# Replacements in a minibinder against a Paenibacillus MarR family regulator

The binder covered a mostly helical surface of its target, a DNA-binding MarR family transcriptional regulator from Paenibacillus. Several arginines lay there beside a hydrophobic patch, and the 71-residue minibinder met them mainly with its second and third helices.

Target: MESKEALEHFIMYLQTINRHLRSQMFDQQAASLTRVQWLLMRNLYRNGASTIGQLAEHLDVRSSTMSQMVDRLEKAGFAYRESSDPDARVRWVKLTEQGERVIRQTEALWAETLSEPFKQFSDAERQQLLEYMHRLSDALPSKRT

Starting binder: MIELLSKKQRKRLYKGFKDMVKNGNEDRFYFALDEYMEEKDLTDEEYEELYDYFEDKYYFKFLYNGDDDEQ

In silico complex, binder last:
Amino acid sequence: MESKEALEHFIMYLQTINRHLRSQMFDQQAASLTRVQWLLMRNLYRNGASTIGQLAEHLDVRSSTMSQMVDRLEKAGFAYRESSDPDARVRWVKLTEQGERVIRQTEALWAETLSEPFKQFSDAERQQLLEYMHRLSDALPSKRT
Amino acid sequence: MIELLSKKQRKRLYKGFKDMVKNGNEDRFYFALDEYMEEKDLTDEEYEELYDYFEDKYYFKFLYNGDDDEQ
Repeated sequence: MESKEALEHFIMYLQTINRHLRSQMFDQQAASLTRVQWLLMRNLYRNGASTIGQLAEHLDVRSSTMSQMVDRLEKAGFAYRESSDPDARVRWVKLTEQGERVIRQTEALWAETLSEPFKQFSDAERQQLLEYMHRLSDALPSKRT
Repeated sequence: MIELLSKKQRKRLYKGFKDMVKNGNEDRFYFALDEYMEEKDLTDEEYEELYDYFEDKYYFKFLYNGDDDEQ
């Protein structure tokens, strides 16, 4: 009961922090990315090359809609499509070097946003928090299809 | 704000919010919300009000519905 309640609060805190980081980032980012563009690019950055089908399933959209979104990223210079074999039906979507730089810049804004709240913690407390988060992250199952 | 959503948009946001609360996959909810913001040119305040609507109405409903095995 108390352990379950603690997990519910932990999840709520994660969601609260994520919502705040997203909001602050879009106020400050210099590349003028839309929220949709950023979310798609971040998925590509985190997961690596992905097919249109994989992206569409992850975001619960039709493949035609995803293809149009990727076209817009290509026109902006942030993504491109690459065939991994002679069968042109399977094409991987990848970030360009510029697309990766933009995502790294937005992630740096997240760390900057957290720096002030983190001042309430001692160095030892920050180290312990990092260790707990690392152990939790390592205990999660690997992504599967 | 909620009244301006189509039936399809409301369903998508509902399912995405449920997926976020029950399964931790926030991308579907944020994507649907972000897409709606672009479509309707929502202000940041209107965007956050819409988020708050789903959180206020559904967060604990989805959370406890999955954890209600003691009844």

All structures and binding changes were computed, and none was measured in the lab. Each step modified the current lead, initially the starting binder. Residues belong to the binder unless assigned to the target.

## 1. Y30->R/Y64->H

Put simply, Y30->R/Y64->H was predicted to make the binder stick much less tightly. Y30, on helix 2, had rested against target R22, while Y64, on helix 3, only grazed target E8. No reliable binding arrangement emerged. Placing one arginine beside another may have caused repulsion, though the two replacements were not separated.

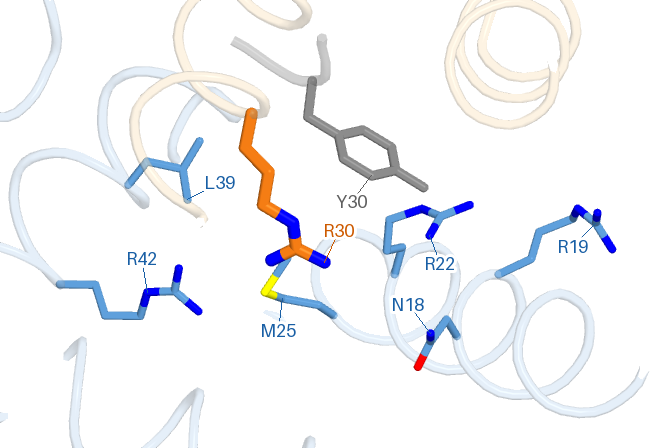
Y30->R near target R22 and L39, with the old side chain gray, the new one orange and target residues blue. Throughout, dashed lines are the polar contacts of just the one model drawn; the text goes by what most predictions agree on, which may be fewer bonds.

## 2. M37->E/E38->M

In terms of predicted binding, M37->E/E38->M was a large setback from the current lead. On helix 2, M37 had leaned on target R35, and E38 had hydrogen-bonded to target T34 and touched target V36. The variant could not be placed with confidence, perhaps partly because methionine is a poor substitute for glutamate in a hydrogen bond.

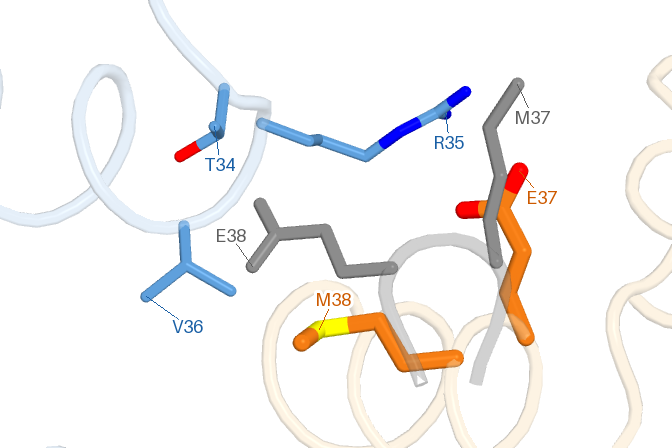
M37->E/E38->M beside target T34, R35 and V36.

## 3. Y30->F/E35->N

With Y30->F/E35->N, the binder was expected to bind less strongly. F30 kept the contact with target R22, and N35, on helix 2, still brushed target V36 and M69. E26 and D27 gained salt bridges to target R42, but E48 lost a backbone hydrogen bond with target R19. These mixed changes did not clearly explain the decline.

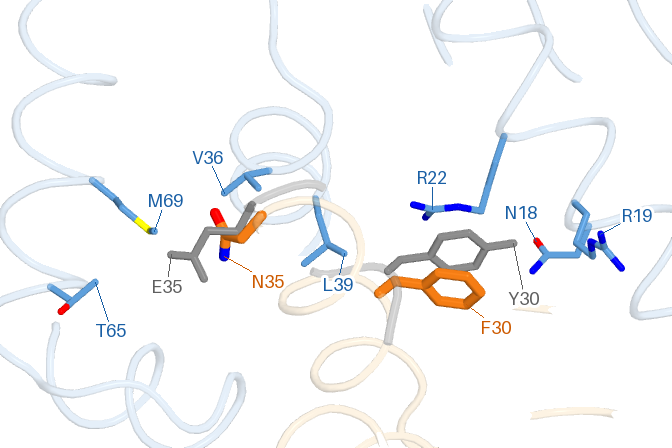
Y30->F/E35->N with target R22, V36 and M69.

## 4. K15->H/R28->N

Simply put, K15->H/R28->N greatly loosened predicted binding. K15, on helix 1, had scarcely reached target D60. R28, on helix 2, had hydrogen-bonded to the backbone of target E57 and H58 and lain along target L59 and D60. The new complex was too uncertain to read, but asparagine was plausibly too short to keep those bonds.

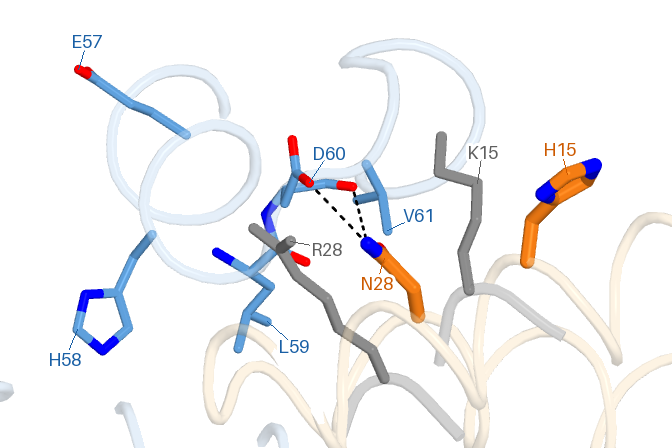
K15->H/R28->N near target E57, H58, L59 and D60.

## 5. Y59->F/E70->R

For predicted binding, Y59->F/E70->R was neither a gain nor a loss. F59, on helix 3, touched target M12 as tyrosine had, suggesting that the hydroxyl mattered little. Loop position 70 made no lasting contact, and a new salt bridge from E26 to target R42 brought no evident benefit. The current lead was retained.

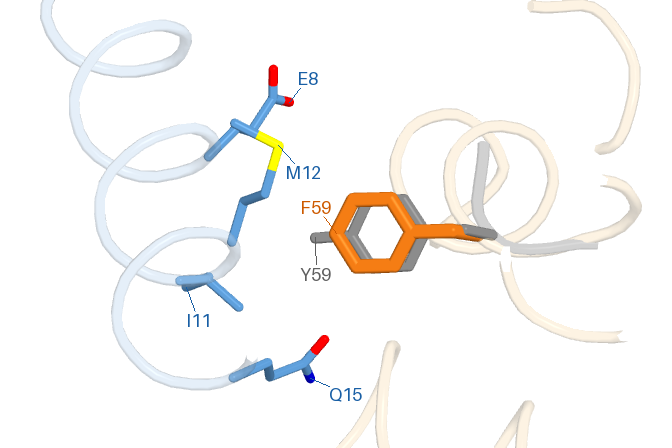
Y59->F near target I11, M12 and Q15.

## 6. Y30->D/Y64->E

Edited by Y30->D/Y64->E, the binder was predicted to bind far less strongly. Acids replaced the rings that had met target R22 and grazed target E8, and no dependable complex resulted. Aspartate might have suited the arginine, whereas E64 risked repelling target E8, but the cause remained unresolved.

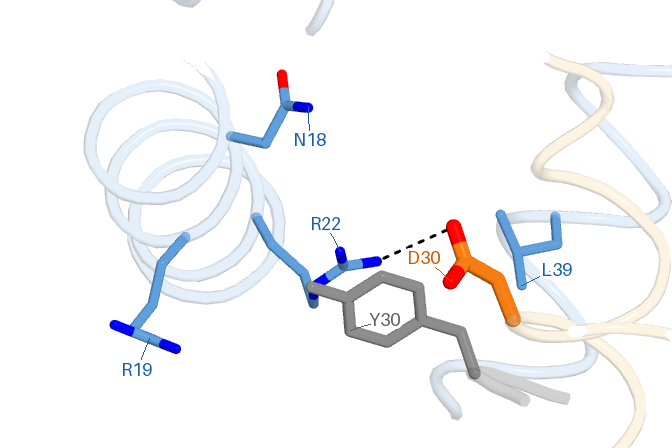
Y30->D near target R19, R22 and L39.

## 7. F31->M/E70->K

In short, F31->M/E70->K made the modelled grip much weaker. F31, on helix 2, had nestled among target V36, L59, V61 and M69, while E70 had no regular partner. The variant found no convincing position. The likelier cause was the loss of the ring, since flexible methionine may fill this hydrophobic patch less well.

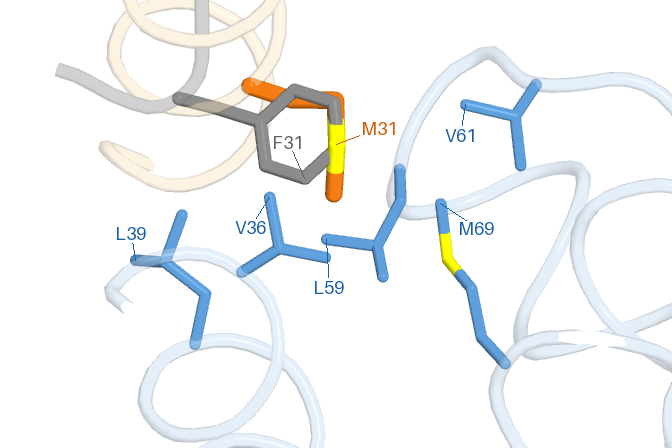
F31->M among target V36, L59, V61 and M69.

## 8. V21->N/Y30->N

In predicted binding, V21->N/Y30->N fell far behind the current lead. V21, on helix 1, had just reached target Q15, and Y30 had lain against target R22. The variant's placement was unreliable. Asparagine tends to destabilize helices, so two of them may have strained the fold.

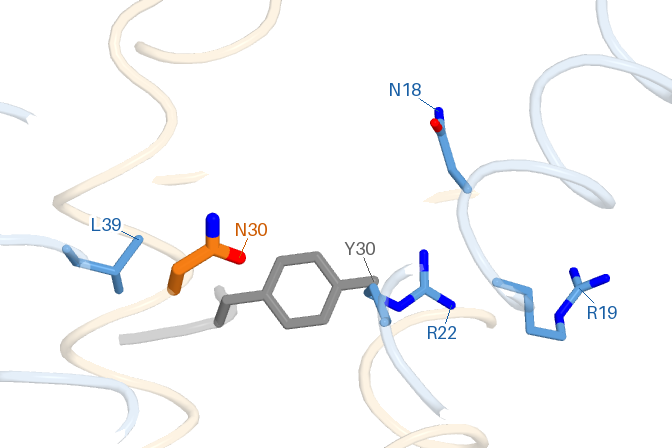
Y30->N near target R19, R22 and L39.

## 9. M37->V/E70->D

Given M37->V/E70->D, the binder was expected to hold the target less strongly. V37 no longer kept contact with target R35, position 70 stayed unengaged, and E48 lost its backbone hydrogen bond with target R19. Short, branched valine probably could not reach the arginine as methionine had.

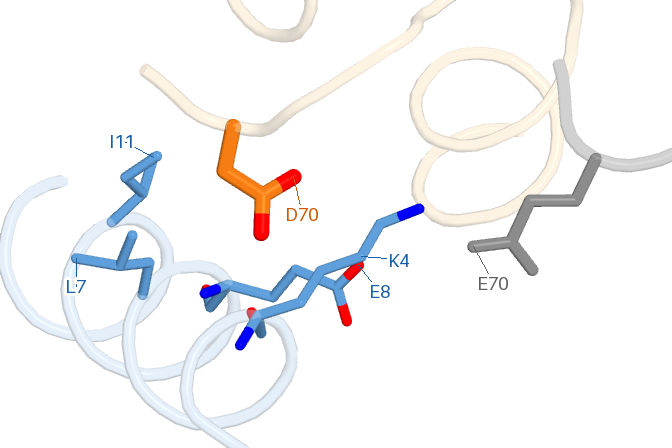
E70->D near target K4, L7, E8 and I11, with the old binder laid onto the new pose.

## 10. G16->H/D34->A

Put simply, G16->H/D34->A was predicted to make the binder stick more tightly, and it became the current lead. On helix 1, where glycine had made no lasting contact, H16 hydrogen-bonded to target D60, and R12 gained a salt bridge to the same residue. A34, on helix 2, gave up the salt bridge to target R22 but still touched target R35 and V36.

Y30 gained contact with target L39 and F31 with target L40, while E48, Y51 and L63 on helix 3 each lost a contact. The small alanine may have let helix 2 settle onto the hydrophobic patch, but neither replacement could be credited alone.

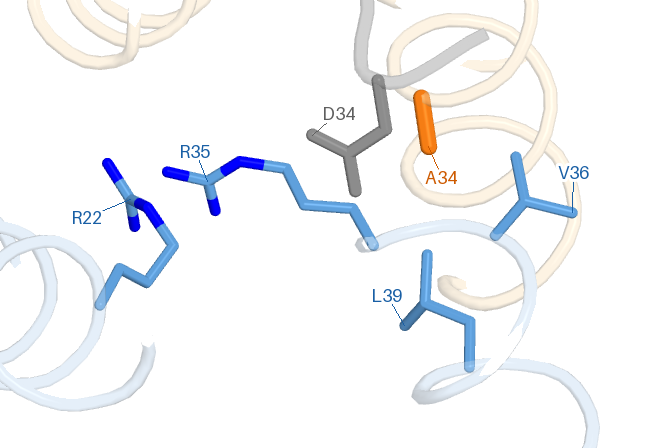
D34->A beside target R22, R35, V36 and L39.

## 11. Y30->S/Y59->T

In terms of predicted binding, Y30->S/Y59->T improved on the current lead and replaced it. S30 kept the contact with target L39. Position 59 exchanged contact with target I11 for a hydrogen bond to target Q15. E48, D52 and D56 gained salt bridges to target R35, R22 and R19 respectively, although D27 stopped resting on target H58.

Removing two bulky rings may have brought the acids of helix 3 closer to the arginines. Position 30 evidently did not need a ring here, although its earlier variants had different partners and lacked H16 and A34.

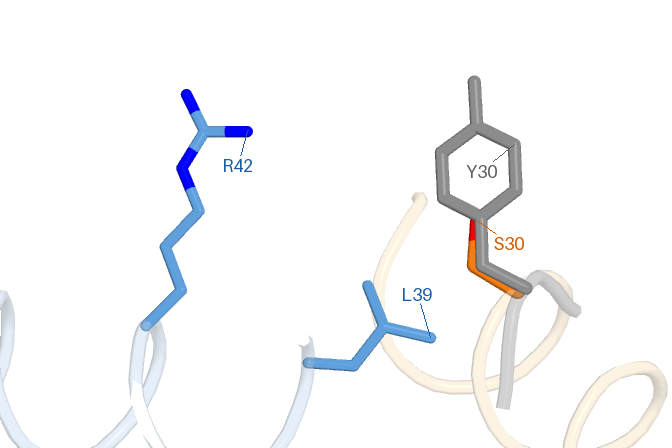
Y30->S near target L39 and R42.

## 12. D52->N/G66->E

With D52->N/G66->E, the binder was expected to bind more strongly, and both were carried forward. On helix 3, N52 replaced the salt bridges to target R19 and R22 with hydrogen bonds to both. Loop position 66 formed no stable contact, and D27 returned to target H58. With other acids nearby, a neutral amide may have served the arginines while easing repulsion within the helix, though its effect was not isolated.

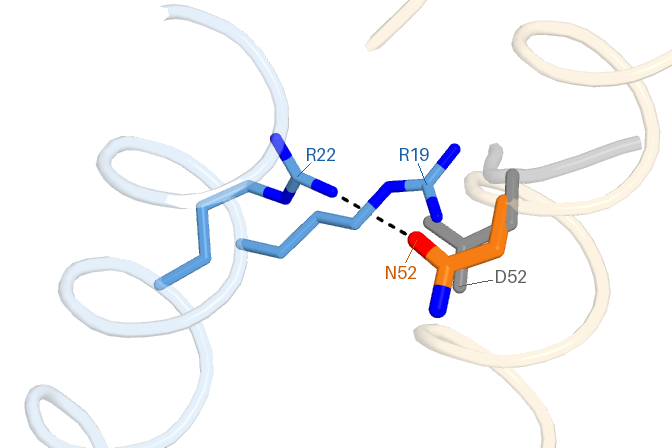
D52->N facing target R19 and R22.

## 13. D41->G/D44->E

Simply put, D41->G/D44->E left predicted binding much as before, and the current lead stayed. Loop position 41 had no regular partner either way. On helix 3, the longer E44 kept the salt bridge to target R35 and also reached target F26, without apparent gain.

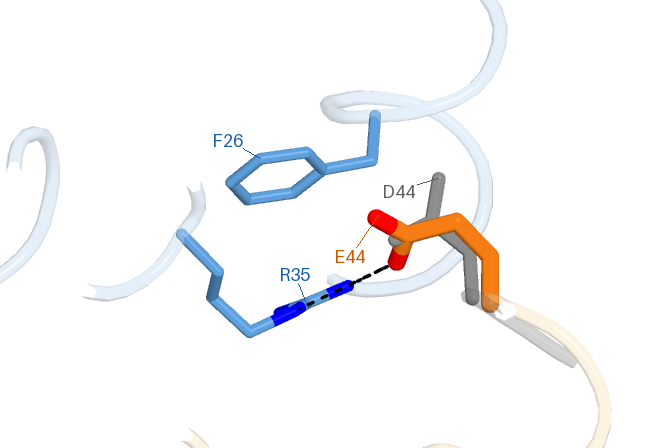
D44->E beside target F26 and R35.

## 14. M20->K/D44->E

For predicted binding, M20->K/D44->E was level with the current lead and was not kept. Position 20, on helix 1, stayed out of the interface. E44 again paired with target R35 and touched target F26, suggesting that either acid served here.

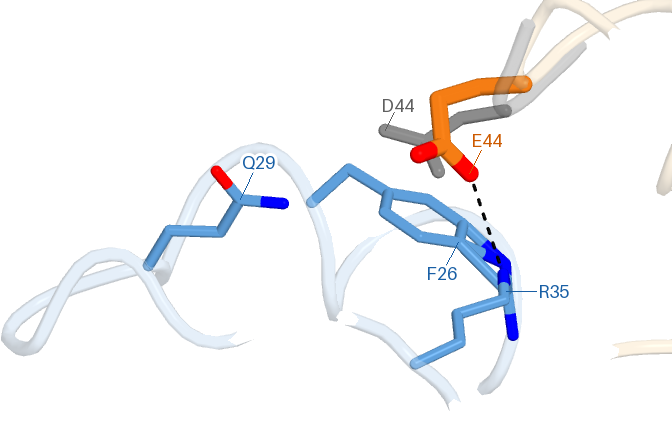
D44->E with target F26, Q29 and R35.

## 15. M1->L/S6->T

Edited by M1->L/S6->T, the binder was predicted to bind about as strongly, so the current lead stood. Both conservative replacements lay in the N-terminal loop, which engaged the target at neither position before or after.

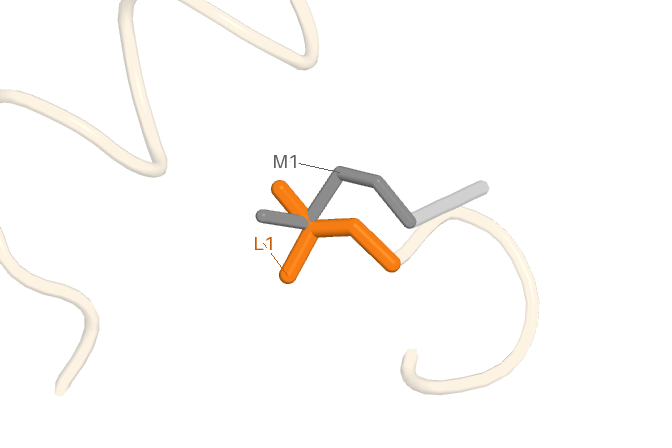
M1->L, with no target residue close enough to be drawn.

## 16. E38->W/F60->H

In short, E38->W/F60->H made predicted binding much weaker. W38 abandoned target T34 and V36, including the hydrogen bond, and lay against target Q68, M69 and R72. On helix 3, F60 had covered target E8, I11 and M12, whereas the more polar H60 made no lasting contact. Neighbouring contacts also shifted, and new ones apparently could not offset the two lost footholds.

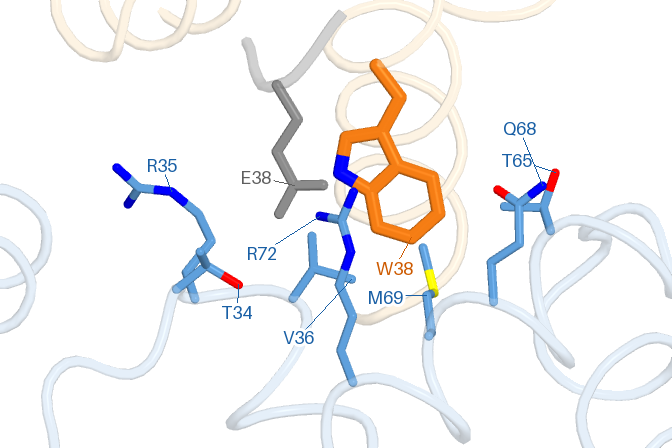
E38->W with target T34, V36, Q68, M69 and R72.

## The final design

The best design came from step 12 and carried G16->H/Y30->S/D34->A/D52->N/Y59->T/G66->E. It was predicted to bind far better than the start, with a confidently modelled interface.

Final binder: MIELLSKKQRKRLYKHFKDMVKNGNEDRFSFALAEYMEEKDLTDEEYEELYNYFEDKYTFKFLYNEDDDEQ

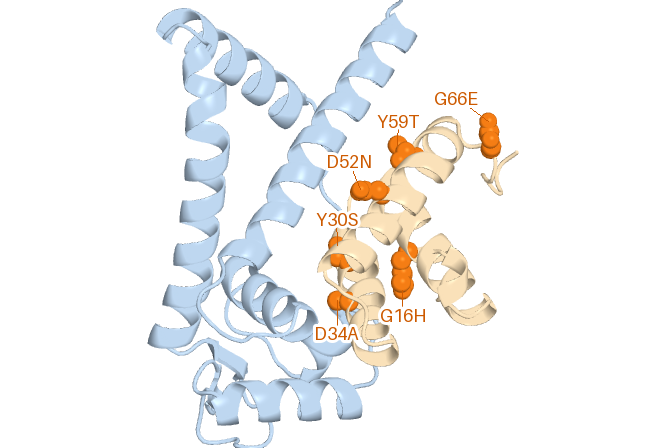
The whole final complex, with the target pale blue, the binder pale orange and side chains that differ from the start as orange spheres.

## What this target wanted from a binder

Because replacements came in pairs, preferences at single positions were inferences. The predictions favored aromatic F31 on the patch formed by target V36, L39, L40, L59, V61 and M69, flanked by small S30 and A34. A second phenylalanine, F60, covered target I11 and M12.

Around these, they favored polar side chains with the right reach: R28 for the backbone of target E57 and H58, R12 and H16 for target D60, E38 for target T34, and T59 for target Q15. Target R19, R22 and R35 were met by acids at 44, 48, 55 and 56, neutral N52 and long M37.

The predictions disfavored variants that shortened R28 or M37, replaced either phenylalanine, put a hydrophobic residue at 38, or placed R, D or N at 30 in the starting binder. Extra salt bridges to target R42 and replacements near the N-terminus brought no predicted gain.